Biochemist: The target is a TNase-like domain-containing protein from Pseudomonadota.

Target sequence: MATPLPQRAALAALALTALLFSPAQAASSQQRDPLSAQFGLCGRSVQADNCVIDGDTFRMAGEKVRIADIDTPETHGARCGAEGALGRQATMRLQALLNAGPFAVASYQRDRDRYGRLLRLVTRQGQSIGALLVAEGLARPWSGARQPWCRS

Starting minibinder: QLSVEEAARKFLAELRKRLPARLRRNEDRMFELARDLARDALELGAESYRFPGEEPDDLDRDEPDGDDDEEDRENAEFIDEGRRYAREEFGAAQ

Backbone model:
């Protein structure tokens, strides 16, 4: 009994990643990772098509992608120094993970949030990149609401 | 019965009338947002629409960290108005 979530406009967006078509599709893997790009860090005045904004959000081919299964500490809006520091670590780690090799995205519930961000799970060889950040202490599983990162 | 494509054109045309000119800076973006809104309206039905804050798992309440706050606010303005239009045109009273 599949939930009839909105059909995958995101899948069409993934088709735009034909630029990531790998002829070596050593197709032995059941987990095709068709997306590959070089990701920098986004800046306030940077309009790069491929860049990391923070530990749970990045731009890919000009589209903001929210890694929907996690929450990471804020950087710009950090409420304490510890949150900002951890948020910058999460940002750098996401950049490194995305640059480490090809990956895939999958839809998560509705296609976009209110801010137009694509809601996606991001995986490599079937493993959630978000879950890797959680295991490293740089993210938490998304719980339905933002949880505080600062101790009073 | 409207197809997704026909509905998307109606959404885009109506939103262009309702929204300020500054939101027309990226026509491809406008069309993509309109198509996504229309698909949701047809596939989920207008009574299944939930505005931000009405959903139990509310990623809409996770506001973006602000590296381009103006774009995010403009997208929200577009999407909020599109969801409002969808209730008017595809709601149970339609």
């Amino acid at each position: 009994m599949a939930t009839p979530l909105p059909q995958r406009a995101a899948l069409a967006a993934l088709a735009l990643t034909a630029l990531l078509f790998s002829p070596a599709q050593a197709a032995s893997s059941q987990q095709r990772d068709p997306l590959s790009a070089q990701f920098g860090l986004c800046g306030r005045s940077v309009q790069a098509d491929n860049c990391v904004i923070d530990g749970d959000t990045f731009r890919m081919a000009g589209e903001k992608v929210r890694i929907a299964d996690i929450d990471t500490p804020e950087t710009h809006g950090a409420r304490c120094g510890a949150e900002g520091a951890l948020g910058r670590q999460a940002t750098m780690r996401l950049q490194a993970l995305l640059n480490a090799g090809p990956f895939a995205v999958a839809s998560y519930q509705r296609d976009r949030d209110r801010y137009g961000r694509l809601l996606r799970l991001v995986t490599r060889q079937g493993q959630s990149i978000g879950a890797l950040l959680v295991a490293e202490g740089l993210a938490r599983p998304w719980s339905g609401a933002r949880q505080p990162w600062c101790r009073s | 019965q409207l197809s997704v494509e026909e509905a998307a054109r109606k959404f885009l045309a109506e939103l262009r009338k309702r929204l300020p000119a500054r939101l027309r800076r990226n026509e491809d973006r406008m069309f993509e947002l309109a198509r996504d809104l229309a698909r949701d309206a047809l596939e989920l039905g207008a009574e299944s629409y939930r505005f931000p804050g009405e959903e139990p798992d509310d990623l809409d309440r996770d506001e973006p960290d602000g590296d381009d706050d103006e774009e995010d606010r403009e997208n929200a303005e577009f999407i909020d108005e599109g969801r409002r239009y969808a209730r008017e045109e595809f709601g149970a009273a339609q």

Structural biologist: Structures and outcomes here are computed rather than measured, so each change in binding is a model's prediction for that variant's interface.

Biochemist: What does L59->F do?

Structural biologist: Binder L59, in a loop, rests against target A68, Y108, L119 and W142. With phenylalanine the modelled interface improves, and the replacement enters the running best. F59 keeps those neighbours and adds target R66, probably because a broad ring covers this largely hydrophobic patch more fully.

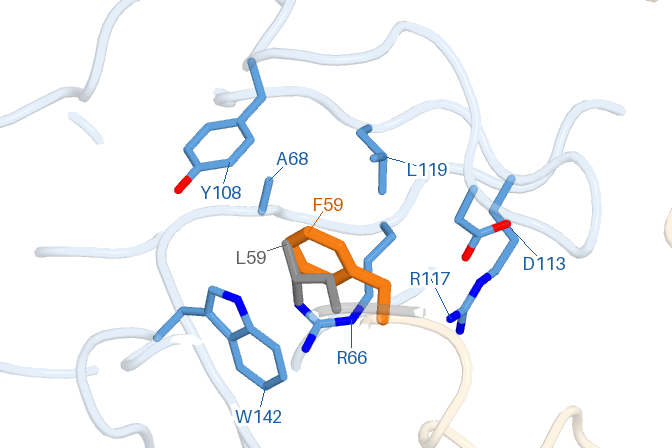
L59->F near target R66, A68, Y108, L119 and W142, with the old side chain gray, the new one orange and target residues blue. Throughout, dashed lines are the polar contacts of just the one model drawn; only those that persist from model to model count as bonds in the text.

Biochemist: And F59->T at the same position?

Structural biologist: This exchanges the ring on that patch for a small polar side chain. The modelled interface deteriorates sharply, and F59 stays. No reliable pose emerges, but threonine is presumably too short to cover the patch.

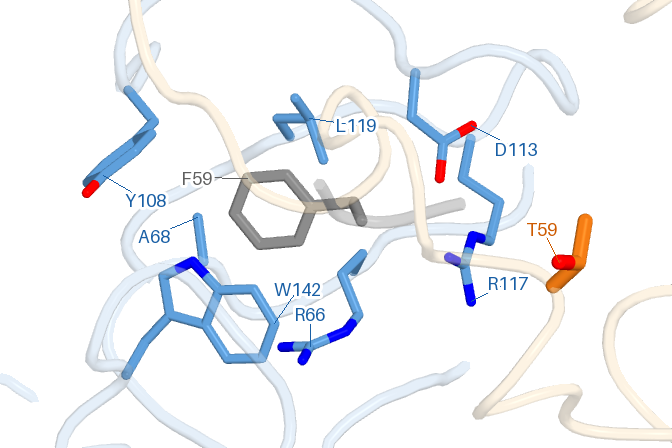
F59->T laid onto the earlier pose, near target A68, Y108, L119 and W142.

Biochemist: What about D72->P?

Structural biologist: D72, in the binder's fourth helix, forms a salt bridge with target K64. The modelled interface becomes far poorer, so the aspartate remains. The binder cannot be placed with confidence. Proline cannot pair with lysine and lacks the backbone NH used in helical hydrogen bonding, and either could matter.

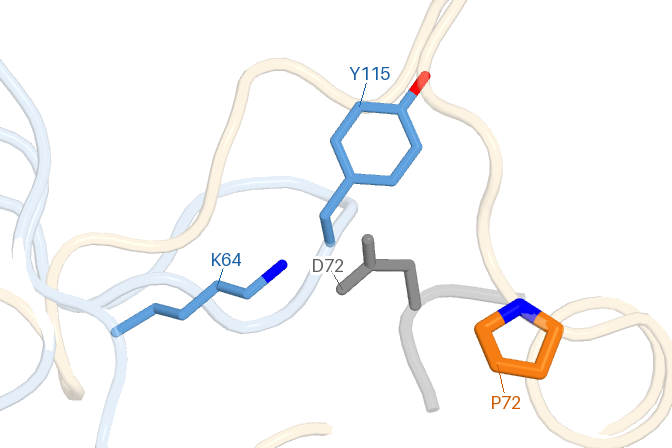
D72->P superimposed on the earlier pose, beside target K64 and Y115.

Biochemist: How does D67->S fare?

Structural biologist: In the running best, binder loop residue D67 only grazes target C42, G43, R59 and K64. The modelled interface is essentially unchanged, and serine is not adopted. It finds no lasting partner, which suggests the position contributes little.

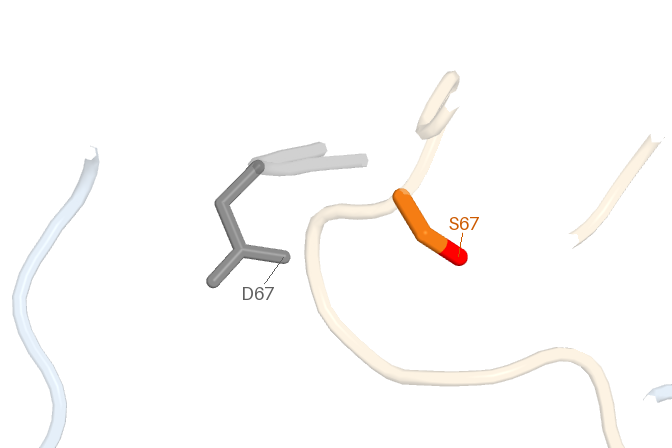
D67->S with the old binder laid onto the new pose and no target residue close enough to draw.

Biochemist: What happens with F59->R?

Structural biologist: Binder F59 still lies on target R66, A68, Y108, L119 and W142. Arginine makes the modelled interface deteriorate severely and is set aside. There is no trustworthy pose to inspect, but a positive charge at this position may sit poorly among hydrophobic groups and beside target R66.

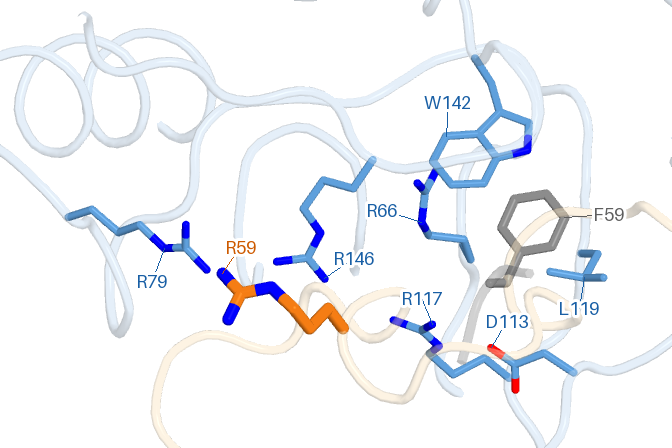
F59->R laid onto the earlier pose, near target R66, R117, L119 and W142.

Biochemist: And N75->L?

Structural biologist: N75, in the binder's fourth helix, leans on target Y115 and hydrogen-bonds to its backbone. A large deterioration of the modelled interface follows, so asparagine stays. The placement becomes uncertain. Leucine is similar in size but cannot make that hydrogen bond, a likely cause.

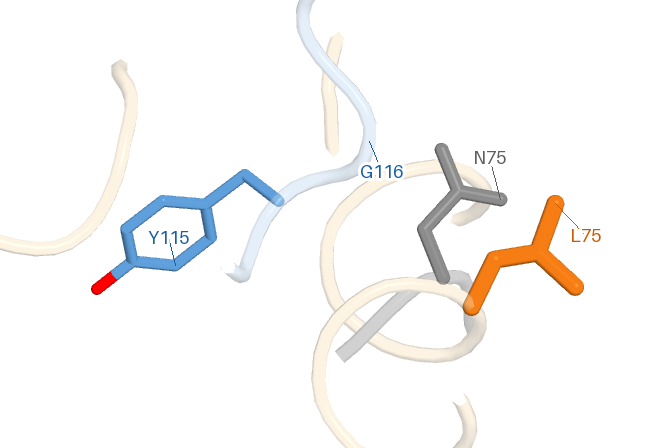
N75->L superimposed on the earlier pose, beside target Y115 and G116.

Biochemist: What does D72->N give?

Structural biologist: It neutralizes the binder's salt-bridge partner for target K64. The modelled interface holds about level, and the running best keeps D72. N72 hydrogen-bonds to the same lysine, while binder A76 gains a backbone hydrogen bond with target R114. The charge thus seems dispensable, and proline's cost probably came from backbone strain or from losing the polar contact altogether.

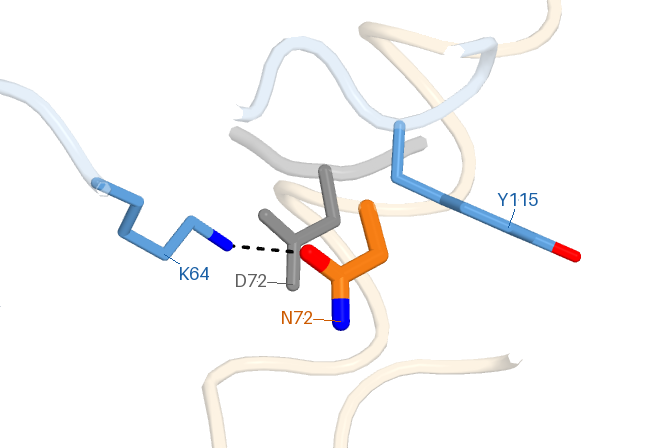
D72->N beside target K64 and Y115.

Biochemist: What about D58->P?

Structural biologist: Binder D58, in the loop, just brushes target W142 and G144. Here the modelled interface improves, and P58 is carried forward. The proline has no stable target contact itself, but binder F59 shifts from target R66, A68 and Y108 toward Q109 and R110. Proline may favor a different loop shape, though the contacts alone do not explain the gain.

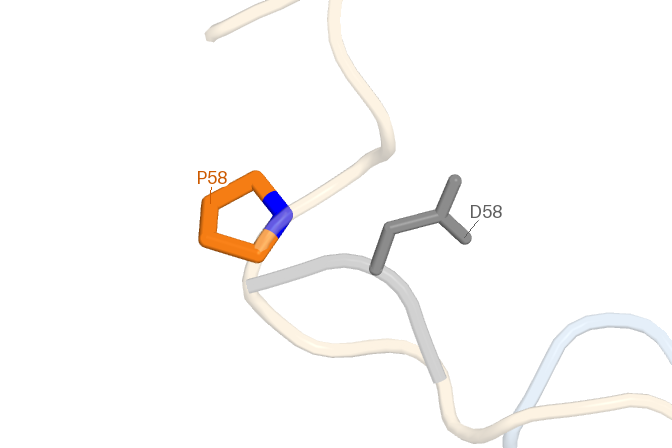
D58->P with the old binder laid onto the new pose and no target residue near enough to show.

Biochemist: How about L33->F?

Structural biologist: L33, in the binder's third helix, lies against target R112. The modelled interface hardly changes, so leucine remains. The ring reaches target G116 as well, but binder R29 loses its salt bridge to target E63. Gains and losses may cancel.

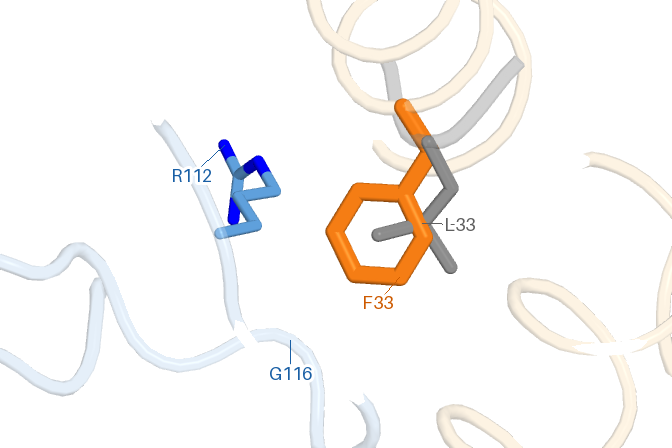
L33->F beside target R112 and G116.

Biochemist: And D65->H?

Structural biologist: Binder loop residue D65 hydrogen-bonds to target T75 and to the backbone of T75, H76 and G77, despite lying near the target's acidic D54 and E74. The modelled interface deteriorates, and D65 is retained. Histidine merely skims target I53, H76 and G77, and binder D60 loses its salt bridge to target R110. The compact carboxylate probably suits those backbone groups better than a ring does.

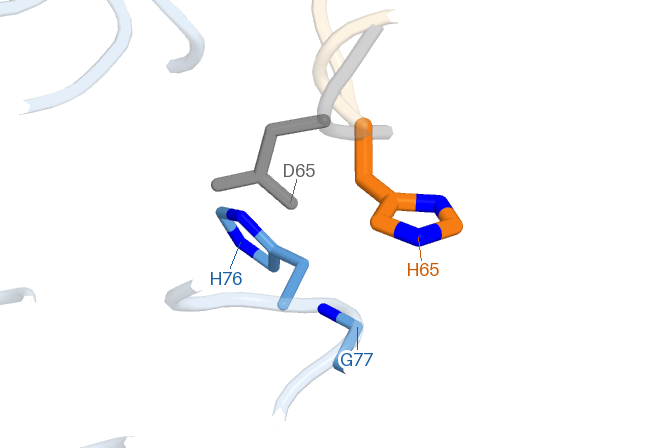
D65->H near target H76 and G77, with the old binder laid onto the new pose.

Biochemist: What comes of D36->S?

Structural biologist: D36, in the binder's third helix, makes a salt bridge with target R112 but also sits close to target D111. Serine improves the modelled interface and joins the running best. It fits against both residues and hydrogen-bonds to each, while binder S48 gains a backbone hydrogen bond to target R110. A neutral hydroxyl can plausibly serve adjacent opposite charges without repelling either.

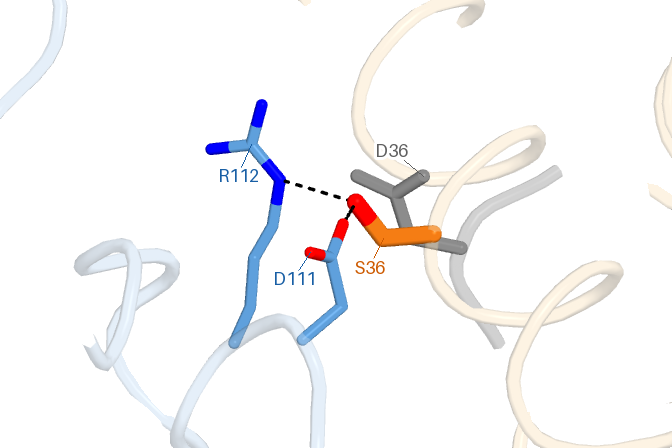
D36->S beside target D111 and R112.

Biochemist: What about E32->A + E63->L?

Structural biologist: Binder E32, in the third helix, lies near the like charge of target E63. The binder's own E63, in the loop, rests on target Y115. Together the replacements improve the modelled interface, and both are kept. A32 scarcely reaches the target, while L63 contacts target Y115 and R117. Less repulsion and better nonpolar packing could each help, but neither replacement is tried alone, so the credit cannot be divided.

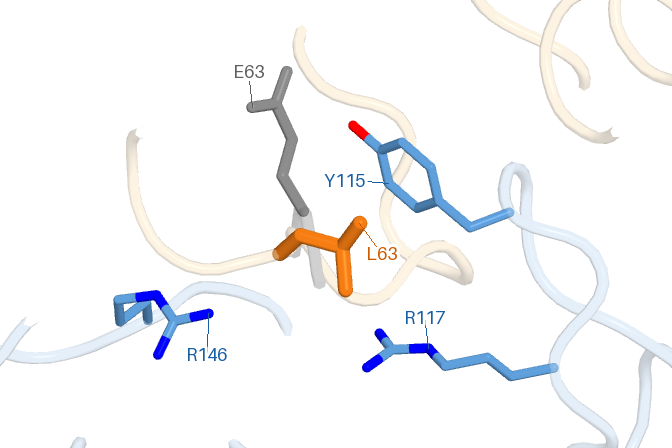
E63->L near target Y115, R117 and R146.

Biochemist: What does D40->N do?

Structural biologist: D40, in the binder's third helix, lies against target R110 and hydrogen-bonds to the backbone of target D111. With the amide, the modelled interface deteriorates, so D40 stays. N40 preserves those contacts, but binder R39 loses its hold on target Q109 and D111. The negative charge may help position R39 or complement the target's arginines.

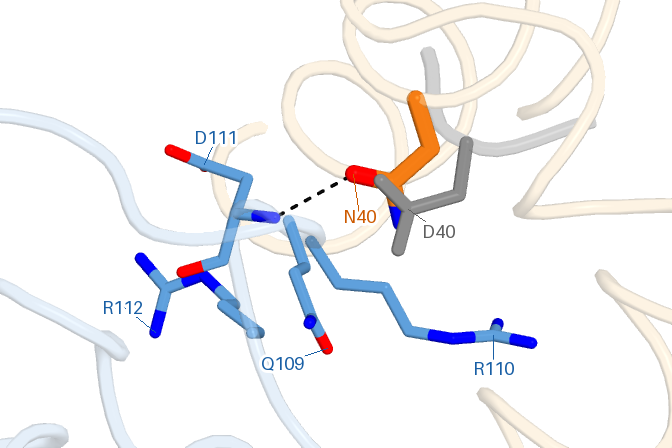
D40->N among target Q109, R110, D111 and R112.

Biochemist: And D40->L + N75->Q?

Structural biologist: Both original binder residues hydrogen-bond to target backbone, D40 at D111 and N75 at Y115. The modelled interface deteriorates drastically, and neither replacement is kept. No dependable pose results. Leucine cannot form the first bond and glutamine may be too long for the second, but their effects cannot be separated.

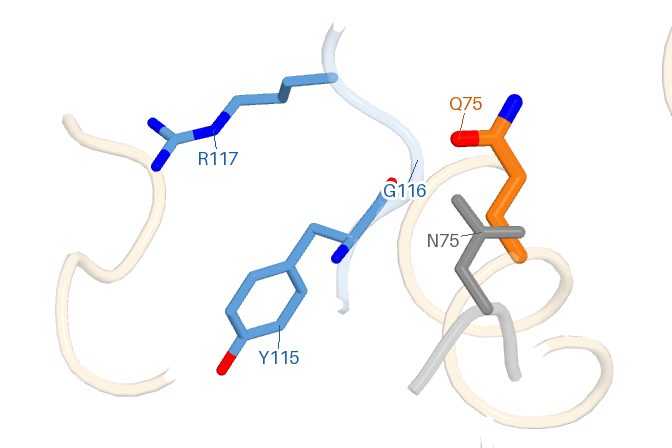
N75->Q near target Y115, G116 and R117.

Biochemist: How does A76->D turn out?

Structural biologist: A76, in the binder's fourth helix, nestles against target R114 and Y115. The modelled interface deteriorates, leaving alanine in place. D76 does form a salt bridge with target R114, but it loses contact with Y115, and the bridges from binder D80 to target R114 and binder D60 to target R110 disappear. The new charge appears to compete with existing pairings.

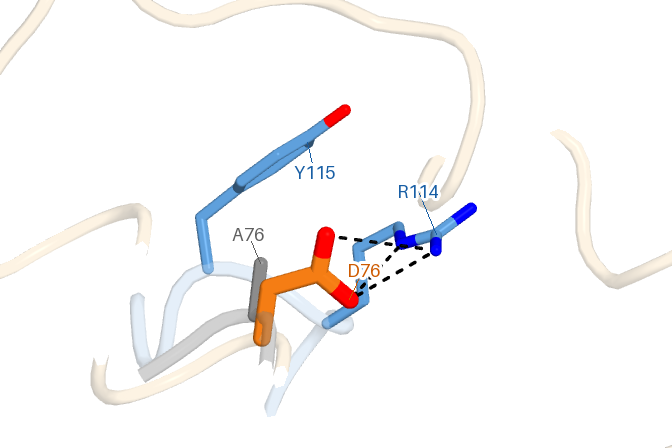
A76->D beside target R114 and Y115.

Biochemist: What about L44->G?

Structural biologist: L44, in the binder's third helix, touches target R110. There is no appreciable change in the modelled interface, and L44 is retained. Glycine gives up that contact, and binder R39 loses its hydrogen bond to the backbone of target Q109. Other binder residues around R110 may make the leucine expendable.

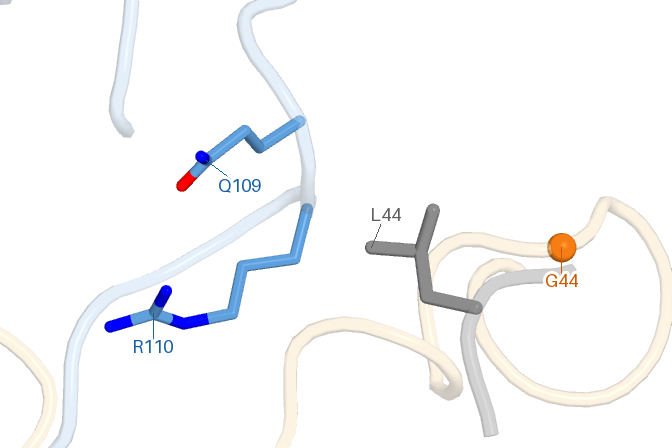
L44->G near target Q109 and R110.

Biochemist: Which design is best overall?

Structural biologist: The one carrying E32->A + D36->S + D58->P + L59->F + E63->L. Its modelled interface is greatly improved over the start and is predicted with confidence.

Its sequence is: QLSVEEAARKFLAELRKRLPARLRRNEDRMFALARSLARDALELGAESYRFPGEEPDPFDRDLPDGDDDEEDRENAEFIDEGRRYAREEFGAAQ

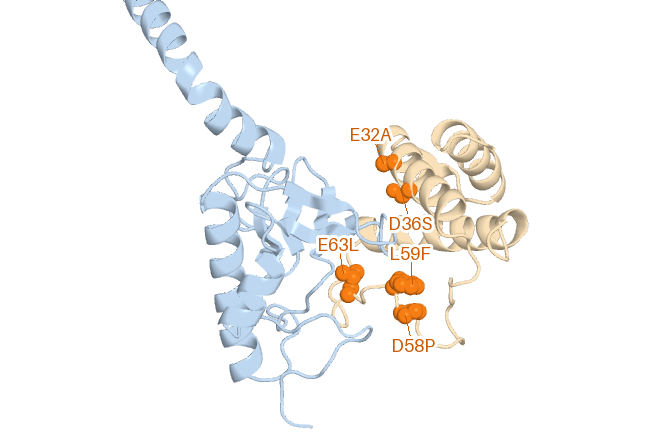
The final complex, with the target pale blue, the binder pale orange and side chains that differ from the start as orange spheres.

Biochemist: So what does this target want from a binder?

Structural biologist: The predictions favor a binder that grips the target's arginine-rich loop from Q109 to R117. Binder D57, D60 and D80 supply acids for target R110 and R114, while binder E71 and D72 pair with target R59 and K64, although asparagine also serves at 72. For hydrogen bonds to the target's backbone, the predictions favor aspartate at binder 40 and asparagine at 75. Aspartate also beats histidine at 65, though its contacts do not persist in the final model.

Binder 36 does better with a small neutral hydroxyl, 76 with alanine, and 59 with an aromatic ring. That ring ends up against target Q109 and R110, with binder R61 covering the patch around target L119 and W142. Proline suits binder loop position 58, and alanine at 32 with leucine at 63 is favored as a pair.

The predictions disfavor threonine or arginine at binder 59, proline at helical position 72, leucine at 75, and an added acid at 76 that competes for an arginine already paired.